User: Here is a nanobody paired with the 30S ribosomal protein S25e from Thermoprotei.

Target: MVRNKPGKKESSGASRVSIASQIDLTLELIKRFERDLKRGAFNILTPYTLAQAYNIRISVAKKLLREAANRKLLVLYSGGRTPIYIKA

Starting nanobody: EVQLVESGGGLVQPGGSLRLSCAASGRTDGIIYMAWFRQAPGQEREFVAGILLFLNSPLYADSVRGRFTNSRDNSKNTLYLQMNSLRAEDTAVYYCAAYVLDDDSDDDDVKIYIYWGQGTLVTVSS

Predicted structure:
């Protein structure tokens, strides 16, 4: 199992991580995802493969894929325990 | 273009409650983040609360945490701010903002544009 938990040990920033920083990081993640989708970087995606590609939690990857499908940027090809998305 | 219309502002006593609404219209399919900001006379506009739409993740400024609740409806086009336990220092014009990905870029440079509403006045006074 590949671990996708980038951690900050004893980070002085842990108590000072601002809301602005959290927003900026998430917006950058979404921008990267949109750009990669426009380039055709992914033919087939699952929460696991997206989580590995971006080094993010599987729960975040699931939300990205679900929202991208809601926006018709991806199409849910196969549902179930491991949803499979293909480019639209 | 995205248009934002705020409503729900008004005069309220300390300790009272108000619910602000922000209705988004136009090309709303690119919206990725919606937020409330406020500006009191003589002060800089400051962040109040936001929702990251891809994650459905609400975020709050420390000054309002526990008193304000940010949410959106299932259509994802209307942002709400429930304001409880209002204080005099909450008096401000409240603005809705929407952050929109630029889908029309001719290159691979993806940009975010910010659209603002007209604002709605909240006055907290005895």
């Amino acid at each position: 199992m590949v671990r996708n938990k980038p951690g900050k040990k004893e980070s002085s920033g842990a108590s000072r991580v601002s809301i602005a920083s959290q927003i900026d990081l998430t917006l950058e993640l979404i921008k990267r995802f949109e750009r990669d989708l426009k380039r055709g970087a992914f033919n087939i995606l699952t929460p696991y493969t997206l989580a590995q590609a971006y080094n993010i939690r599987i729960s975040v990857a699931k939300k990205l894929l679900r929202e991208a499908a809601n926006r018709k940027l991806l199409v849910l090809y196969s549902g179930g325990r491991t949803p499979i998305y293909i480019k639209a | 273009e995205v248009q934002l219309v705020e409503s729900g502002g008004g005069l309220v006593q300390p300790g009272g409650s108000l619910r602000l609404s922000c209705a988004a219209s136009g090309r709303t399919d690119g919206i990725i983040y919606m937020a409330w900001f406020r500006q009191a006379p003589g002060q800089e506009r400051e962040f109040v609360a936001g929702i990251l739409l891809f994650l459905n993740s609400p975020l709050y400024a420390d000054s309002v945490r526990g008193r304000f609740t940010n949410s959106r409806d299932n259509s994802k086009n209307t942002l709400y701010l429930q304001m409880n336990s209002l204080r005099a220092e909450d008096t401000a014009v409240y603005y809705c903002a929407a952050y929109v990905l630029d889908d029309d870029s001719d290159d691979d440079d993806v940009k975010i544009y910010i659209y603002w509403g007209q604002g709605t006045l909240v006055t907290v006074s005895s």

How does it sit?

Expert: It lies against the target's helices, with residues numbered sequentially along each chain. Binder F47 and L59 cover target I19 and I23, while binder I32, Y99 and I112 gather around target L27. In CDR2, F54 rests among target I30, L64, E67 and R71. The CDR1 backbone hydrogen-bonds to target R71, and CDR3 runs along target K31, E34, R35 and R39. All structures and outcomes here are model predictions, so experiments might show something different.

User: With the CDR3 mutations D108L and I112L, would the binder hold on more firmly?

Expert: No, less firmly, the prediction says. Position 108 trades a salt bridge with target R39 for packing against K38, and L112 keeps target L27 but loses K31. Either loss could matter. The starting design remains the template.

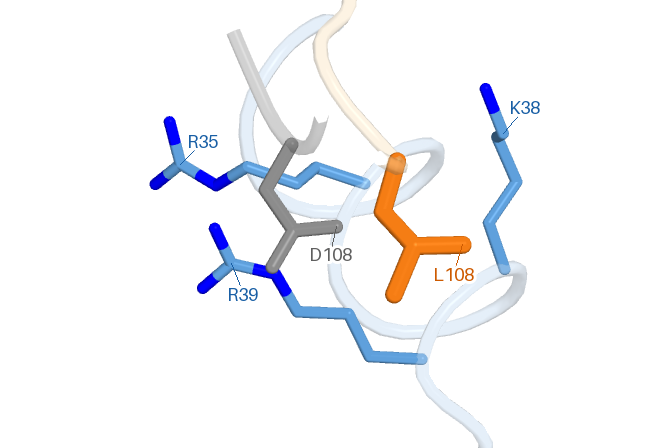
D108L near target R35, K38 and R39, with the old side chain gray, the new one orange and target residues blue. These views use one predicted model apiece and draw its polar contacts as dashes; the description keeps to bonds found in a majority of the models.

User: Should I31M, in CDR1, go into affinity maturation?

Expert: Yes, it is predicted to boost binding, and it enters the template. Both residues hydrogen-bond to target R71 through the backbone, and binder I112 loses touch with target L27, so the contacts don't explain the gain.

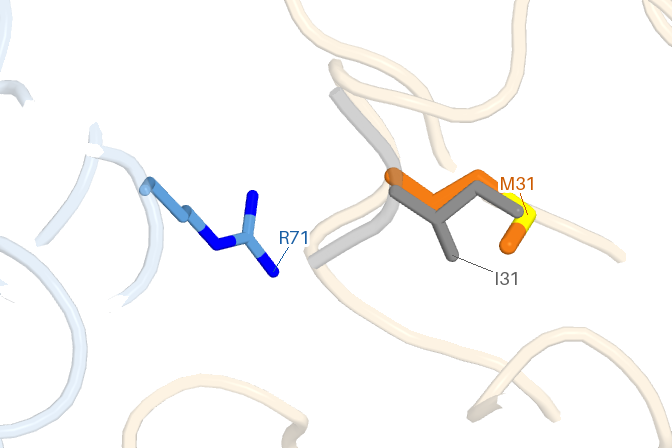
I31M beside target R71.

User: Is L55S, in CDR2, beneficial, detrimental or neutral?

Expert: Strongly detrimental in the prediction, so the template stands. Leucine lies against target T26 and K63, whereas the serine variant has no reliable pose. A small polar side chain probably cannot replace that nonpolar cover.

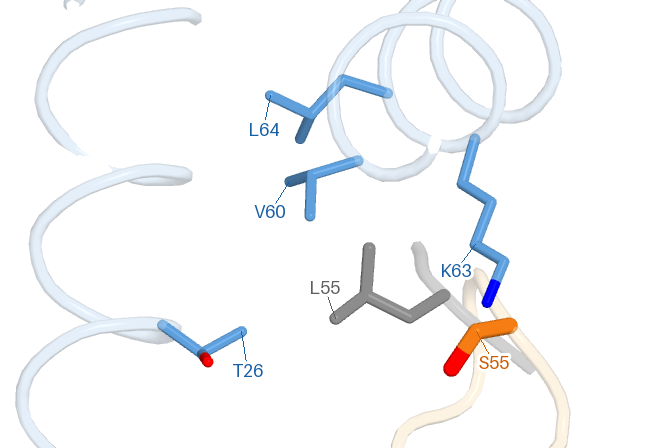
L55S among target T26, V60, K63 and L64.

User: Would G30R in CDR1 and V110I in CDR3 tighten the grip?

Expert: Yes, the modelled grip is firmer, and both join the template. Glycine only grazes target R71, but arginine forms a salt bridge with target E34. I110 packs on target K31 and R35 as valine does. The new charge pair is a plausible cause, though neither mutation is tried alone.

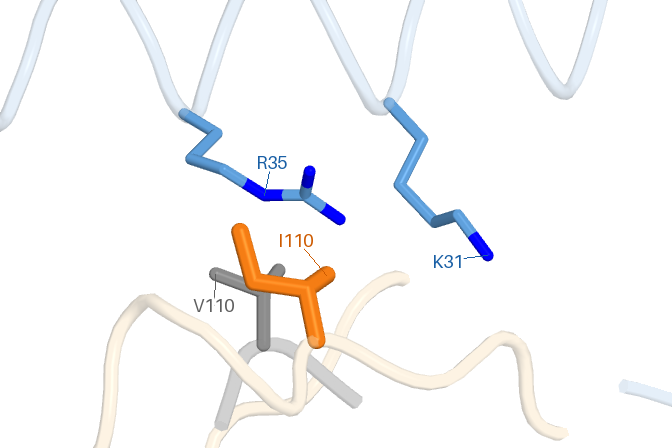
V110I against target K31 and R35.

User: Do R30K and I32L, both in CDR1, belong in a maturation round?

Expert: No, they are expected to undermine binding, and neither is kept. Lysine only brushes target E34 and R71, so the salt bridge goes, while L32 still covers target L27 and I30. Binder S105 gains a backbone hydrogen bond to target K38, but binder Y33 and L55 lose target L27 and L64, respectively. Arginine may reach E34 better than lysine, although I32L could share the blame.

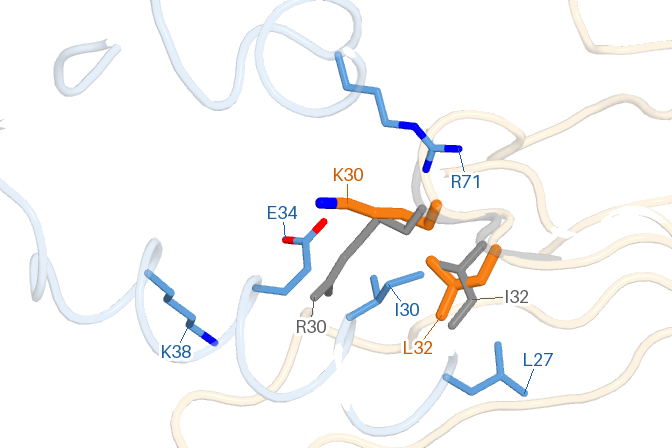
R30K and I32L with target L27, I30, E34, K38 and R71.

User: Which label fits F54R in CDR2 with I112Y in CDR3?

Expert: Detrimental, by a large predicted margin, so the template is unchanged. F54 nestles among target I30, F33, L64, E67 and R71, and I112 covers target L27 and K31. The variant has no dependable pose. Charge in a largely nonpolar pocket may be at fault, or extra bulk at 112.

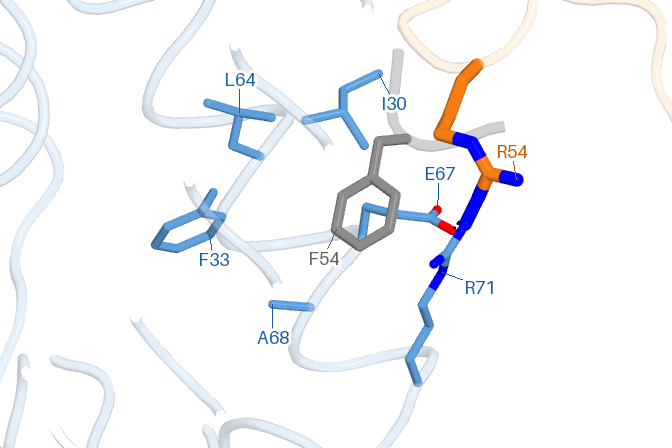
F54R among target I30, F33, L64, E67, A68 and R71.

User: Would the binder hold more firmly with D29G in CDR1 and F54Y?

Expert: Yes, it is predicted to, and both enter the template. G29 gives up a backbone hydrogen bond to target R71. Tyrosine keeps the phenylalanine's contacts, adds target A68 and E34, and hydrogen-bonds to E34. Binder L52, D108 and I110 also gain contacts, while L55 loses target L64. A ring with a polar tip seems to suit this pocket, though D29G may contribute.

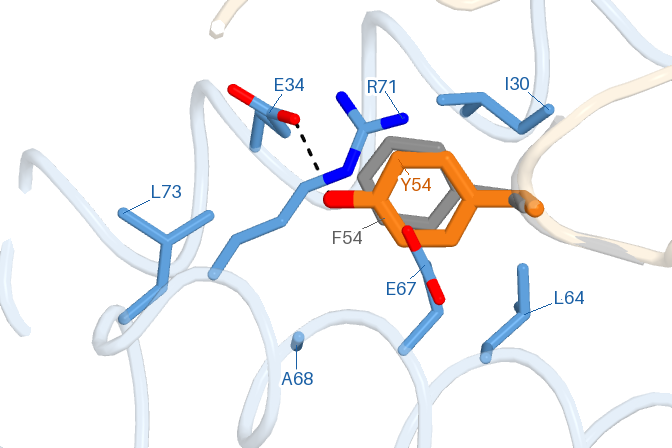
F54Y with target I30, E34, L64, E67, A68, R71 and L73.

User: Should G29A and Y54H go forward for maturation?

Expert: No, computed binding is far weaker, and the template stays. A29 restores the backbone bond to target R71. Histidine still hydrogen-bonds to target E34 but no longer reaches F33 or A68, and CDR3 loses more contacts than it gains. This suggests that the hydrogen bond is not enough without the larger ring.

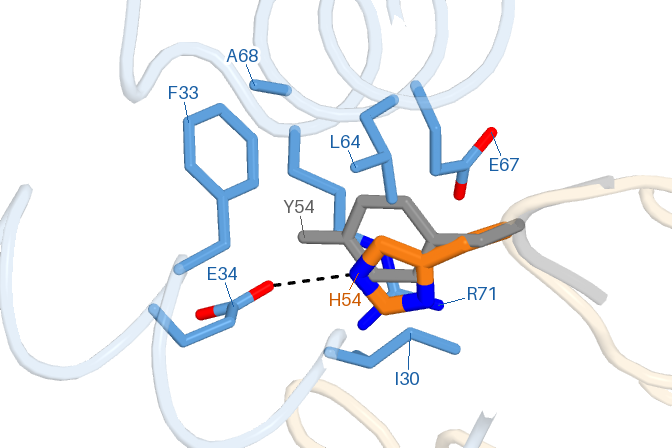
Y54H among target I30, F33, E34, L64, E67, A68 and R71.

User: How would you label Y33W in CDR1 with S105T in CDR3?

Expert: Heavily detrimental in the model, so both are dropped. Tryptophan covers target I23 and L27 as tyrosine does, and position 105 goes from no steady contact to grazing target K38. Binder L52 loses target L27, perhaps through crowding, but the contacts hardly explain so large a fall.

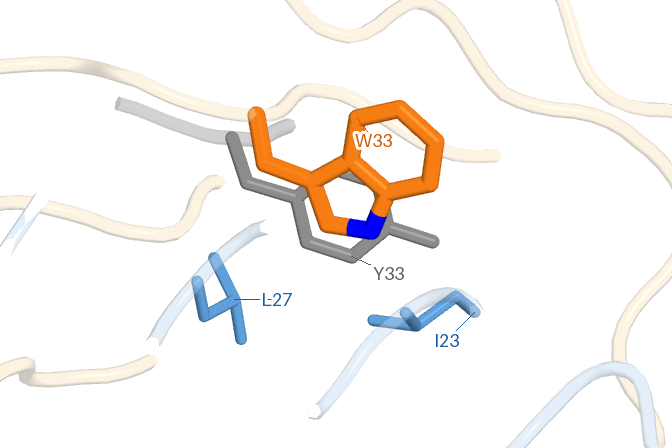
Y33W against target I23 and L27.

User: Would L53I in CDR2 and D106E in CDR3 give a firmer hold?

Expert: No, the predicted hold is about the same, and the template is retained. Either residue at 53 only skims target E67 and R71, and neither acid at 106 has a steady partner. Conservative swaps at the fringe probably alter little.

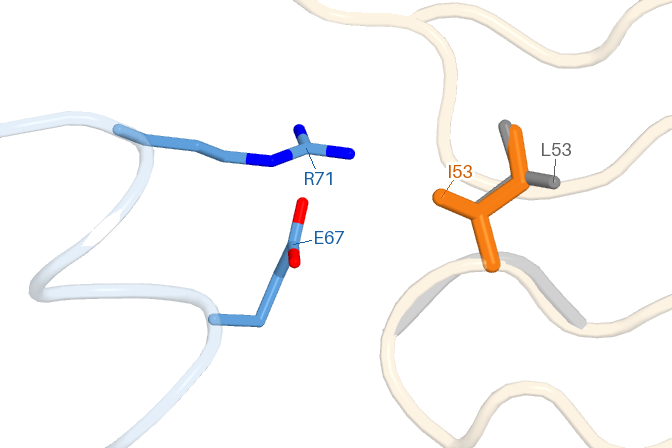
L53I beside target E67 and R71.

User: Is S105D alone worth including in maturation?

Expert: It is optional, since modelled binding seems unaffected. Neither serine nor aspartate makes lasting contact with the target, and the template keeps serine.

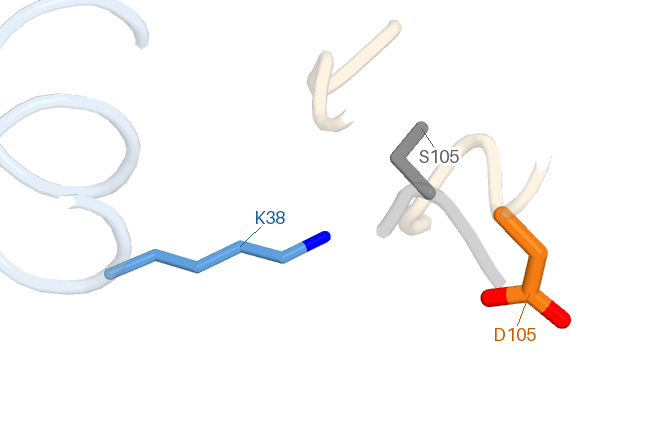
S105D near target K38.

User: Are the CDR3 mutations Y99L and K111Q beneficial, detrimental or neutral?

Expert: Detrimental, as predicted, and neither is adopted. The pose shifts. L99 keeps target L27 and adds V2 and I19, while position 111 goes from brushing target K31 to hydrogen-bonding with R3. Binder F47 comes away from target I19 and I23, and binder Y33 from L27. New contacts near the target's N-terminus apparently fail to repay the lost helix packing.

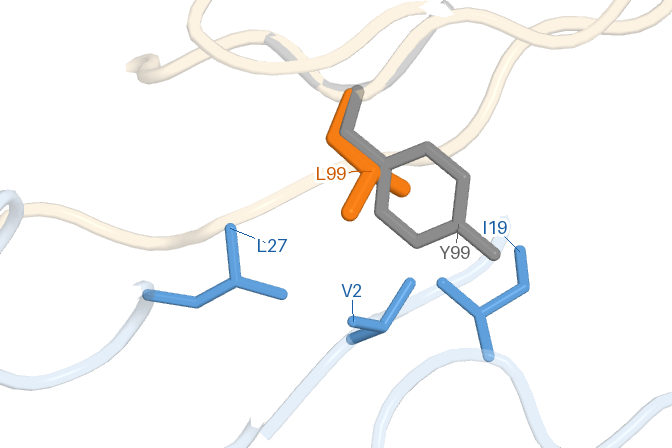
Y99L with target V2, I19 and L27, the old binder laid onto the new pose.

User: With M31E and Y54D, would the binder cling more tightly?

Expert: No, far less tightly in the prediction, so the template stands. The template has a backbone bond from M31 to target R71 and a pocket filled by Y54, but the variant has no trustworthy pose. Aspartate would plausibly leave that pocket underfilled and bring negative charge near target E34 and E67. M31E may also hurt.

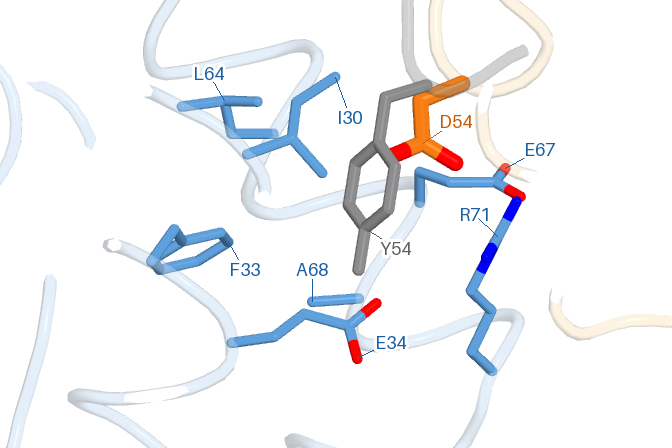
Y54D among target I30, F33, E34, L64, E67, A68 and R71, the variant laid onto the template's pose.

User: Should maturation include M31D and L53K?

Expert: No, they are expected to undermine binding severely, and both are left out. Again no convincing pose emerges. Lysine at 53, where leucine skims target E67 and R71, might be repelled by the arginine. Both trials with an acid at binder position 31 fare badly, but each includes another suspect.

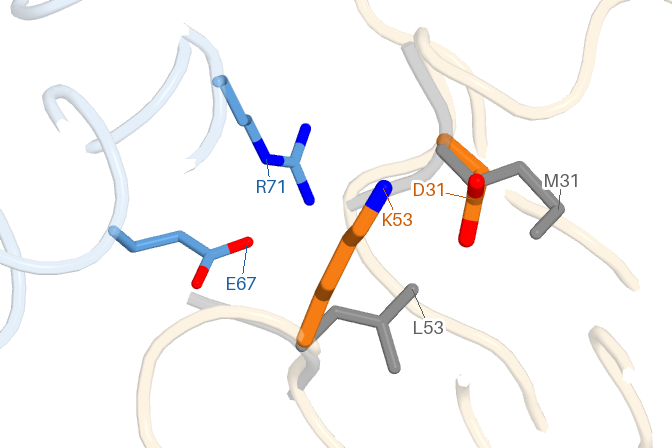
L53K and M31D near target E67 and R71, the variant laid onto the template's pose.

User: What label goes to Y54L with S105P?

Expert: Detrimental, with a steep predicted drop, so the template holds. Leucine keeps target I30, L64, E67 and R71 but loses F33, A68 and E34, including the hydrogen bond. Binder L52, L101 and D108 shed contacts too. Leucine seems to fill the pocket too little, though proline, still without a steady target contact, could distort CDR3.

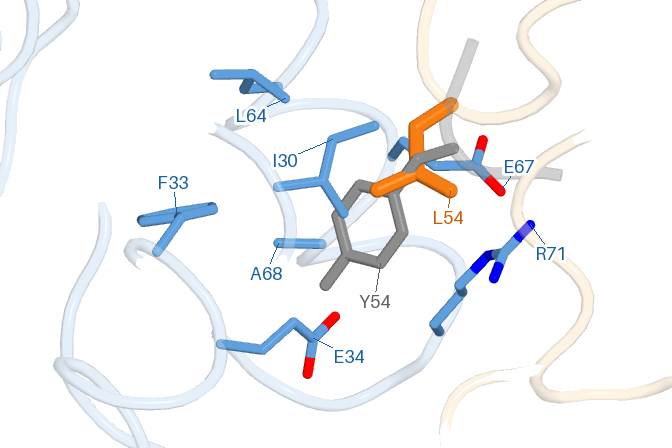
Y54L among target I30, F33, E34, L64, E67, A68 and R71.

User: Would M31I with S105D make the hold firmer?

Expert: No, it is computed to be about as firm, and the template is unchanged. Position 31 keeps its backbone bond to target R71, binder G29 gains one, and D105 has no steady partner. As S105D alone is neutral, methionine's earlier advantage seems modest or dependent on its neighbours.

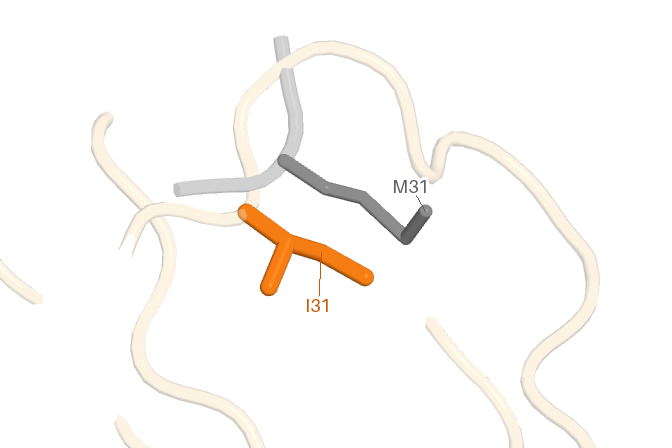
M31I, with no target residue close enough to be drawn.

User: Should the CDR2 mutations L52W and Y54F go into maturation?

Expert: No, predicted binding falls sharply, and neither is kept. Tryptophan adds target I23 and I30 to leucine's T26 and L27, but phenylalanine loses target F33, A68 and E34. Binder Y33, L101 and D108 also lose contacts. Earlier templates tolerate F54, so the bulk of W52 may compound the missing hydroxyl.

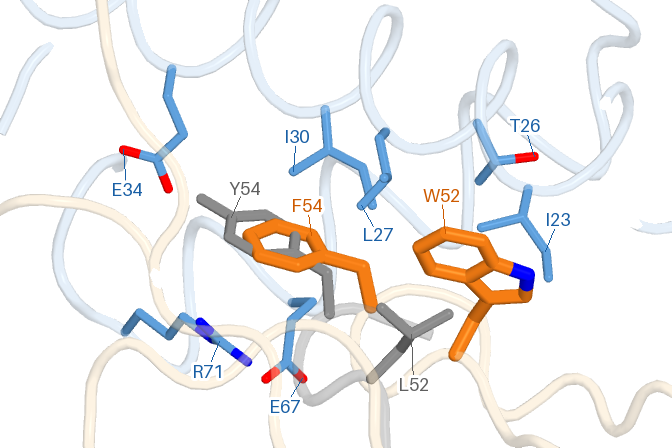
L52W and Y54F with target I23, T26, L27, I30, E34, E67 and R71.

User: Which design comes out best overall?

Expert: The template carrying D29G, G30R, I31M, F54Y and V110I. It is predicted to bind far better than the start, with a confidently modelled interface.

Its sequence: EVQLVESGGGLVQPGGSLRLSCAASGRTGRMIYMAWFRQAPGQEREFVAGILLYLNSPLYADSVRGRFTNSRDNSKNTLYLQMNSLRAEDTAVYYCAAYVLDDDSDDDDIKIYIYWGQGTLVTVSS

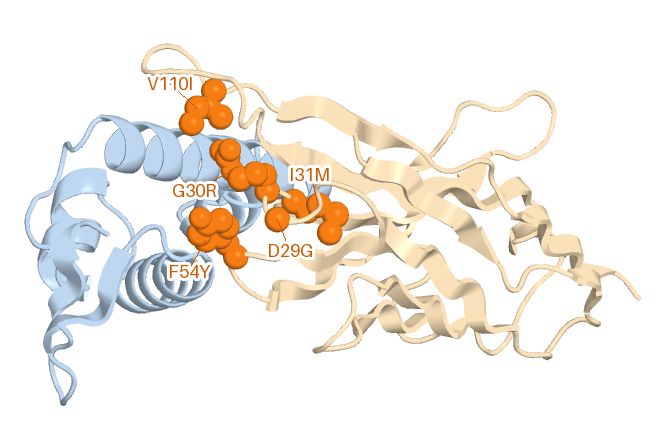
The whole final complex, with the target pale blue, the binder pale orange and side chains that differ from the start as orange spheres.

User: What does this target want from a binder?

Expert: The predictions favor tyrosine at binder position 54, filling the pocket around target I30, F33, L64 and A68 and hydrogen-bonding to E34. They favor arginine at binder 30 to pair with that same glutamate, and leucine at 55 against target K63. Binder I32, Y33, F47, L52, L59, Y99 and I112 supply aliphatic and aromatic cover for the stretch from target I19 to I30. In CDR3, L101 and I110 lie along target K31 and E34, D109 pairs with target R35, and D108 meets R39. Binder positions 105 and 106 tolerate the acidic swaps tried.

The predictions disfavor serine at binder 55, smaller or charged residues at 54, tryptophan at 33 or 52, and acids at 31. Only the serine is tried alone, so the other warnings are less certain.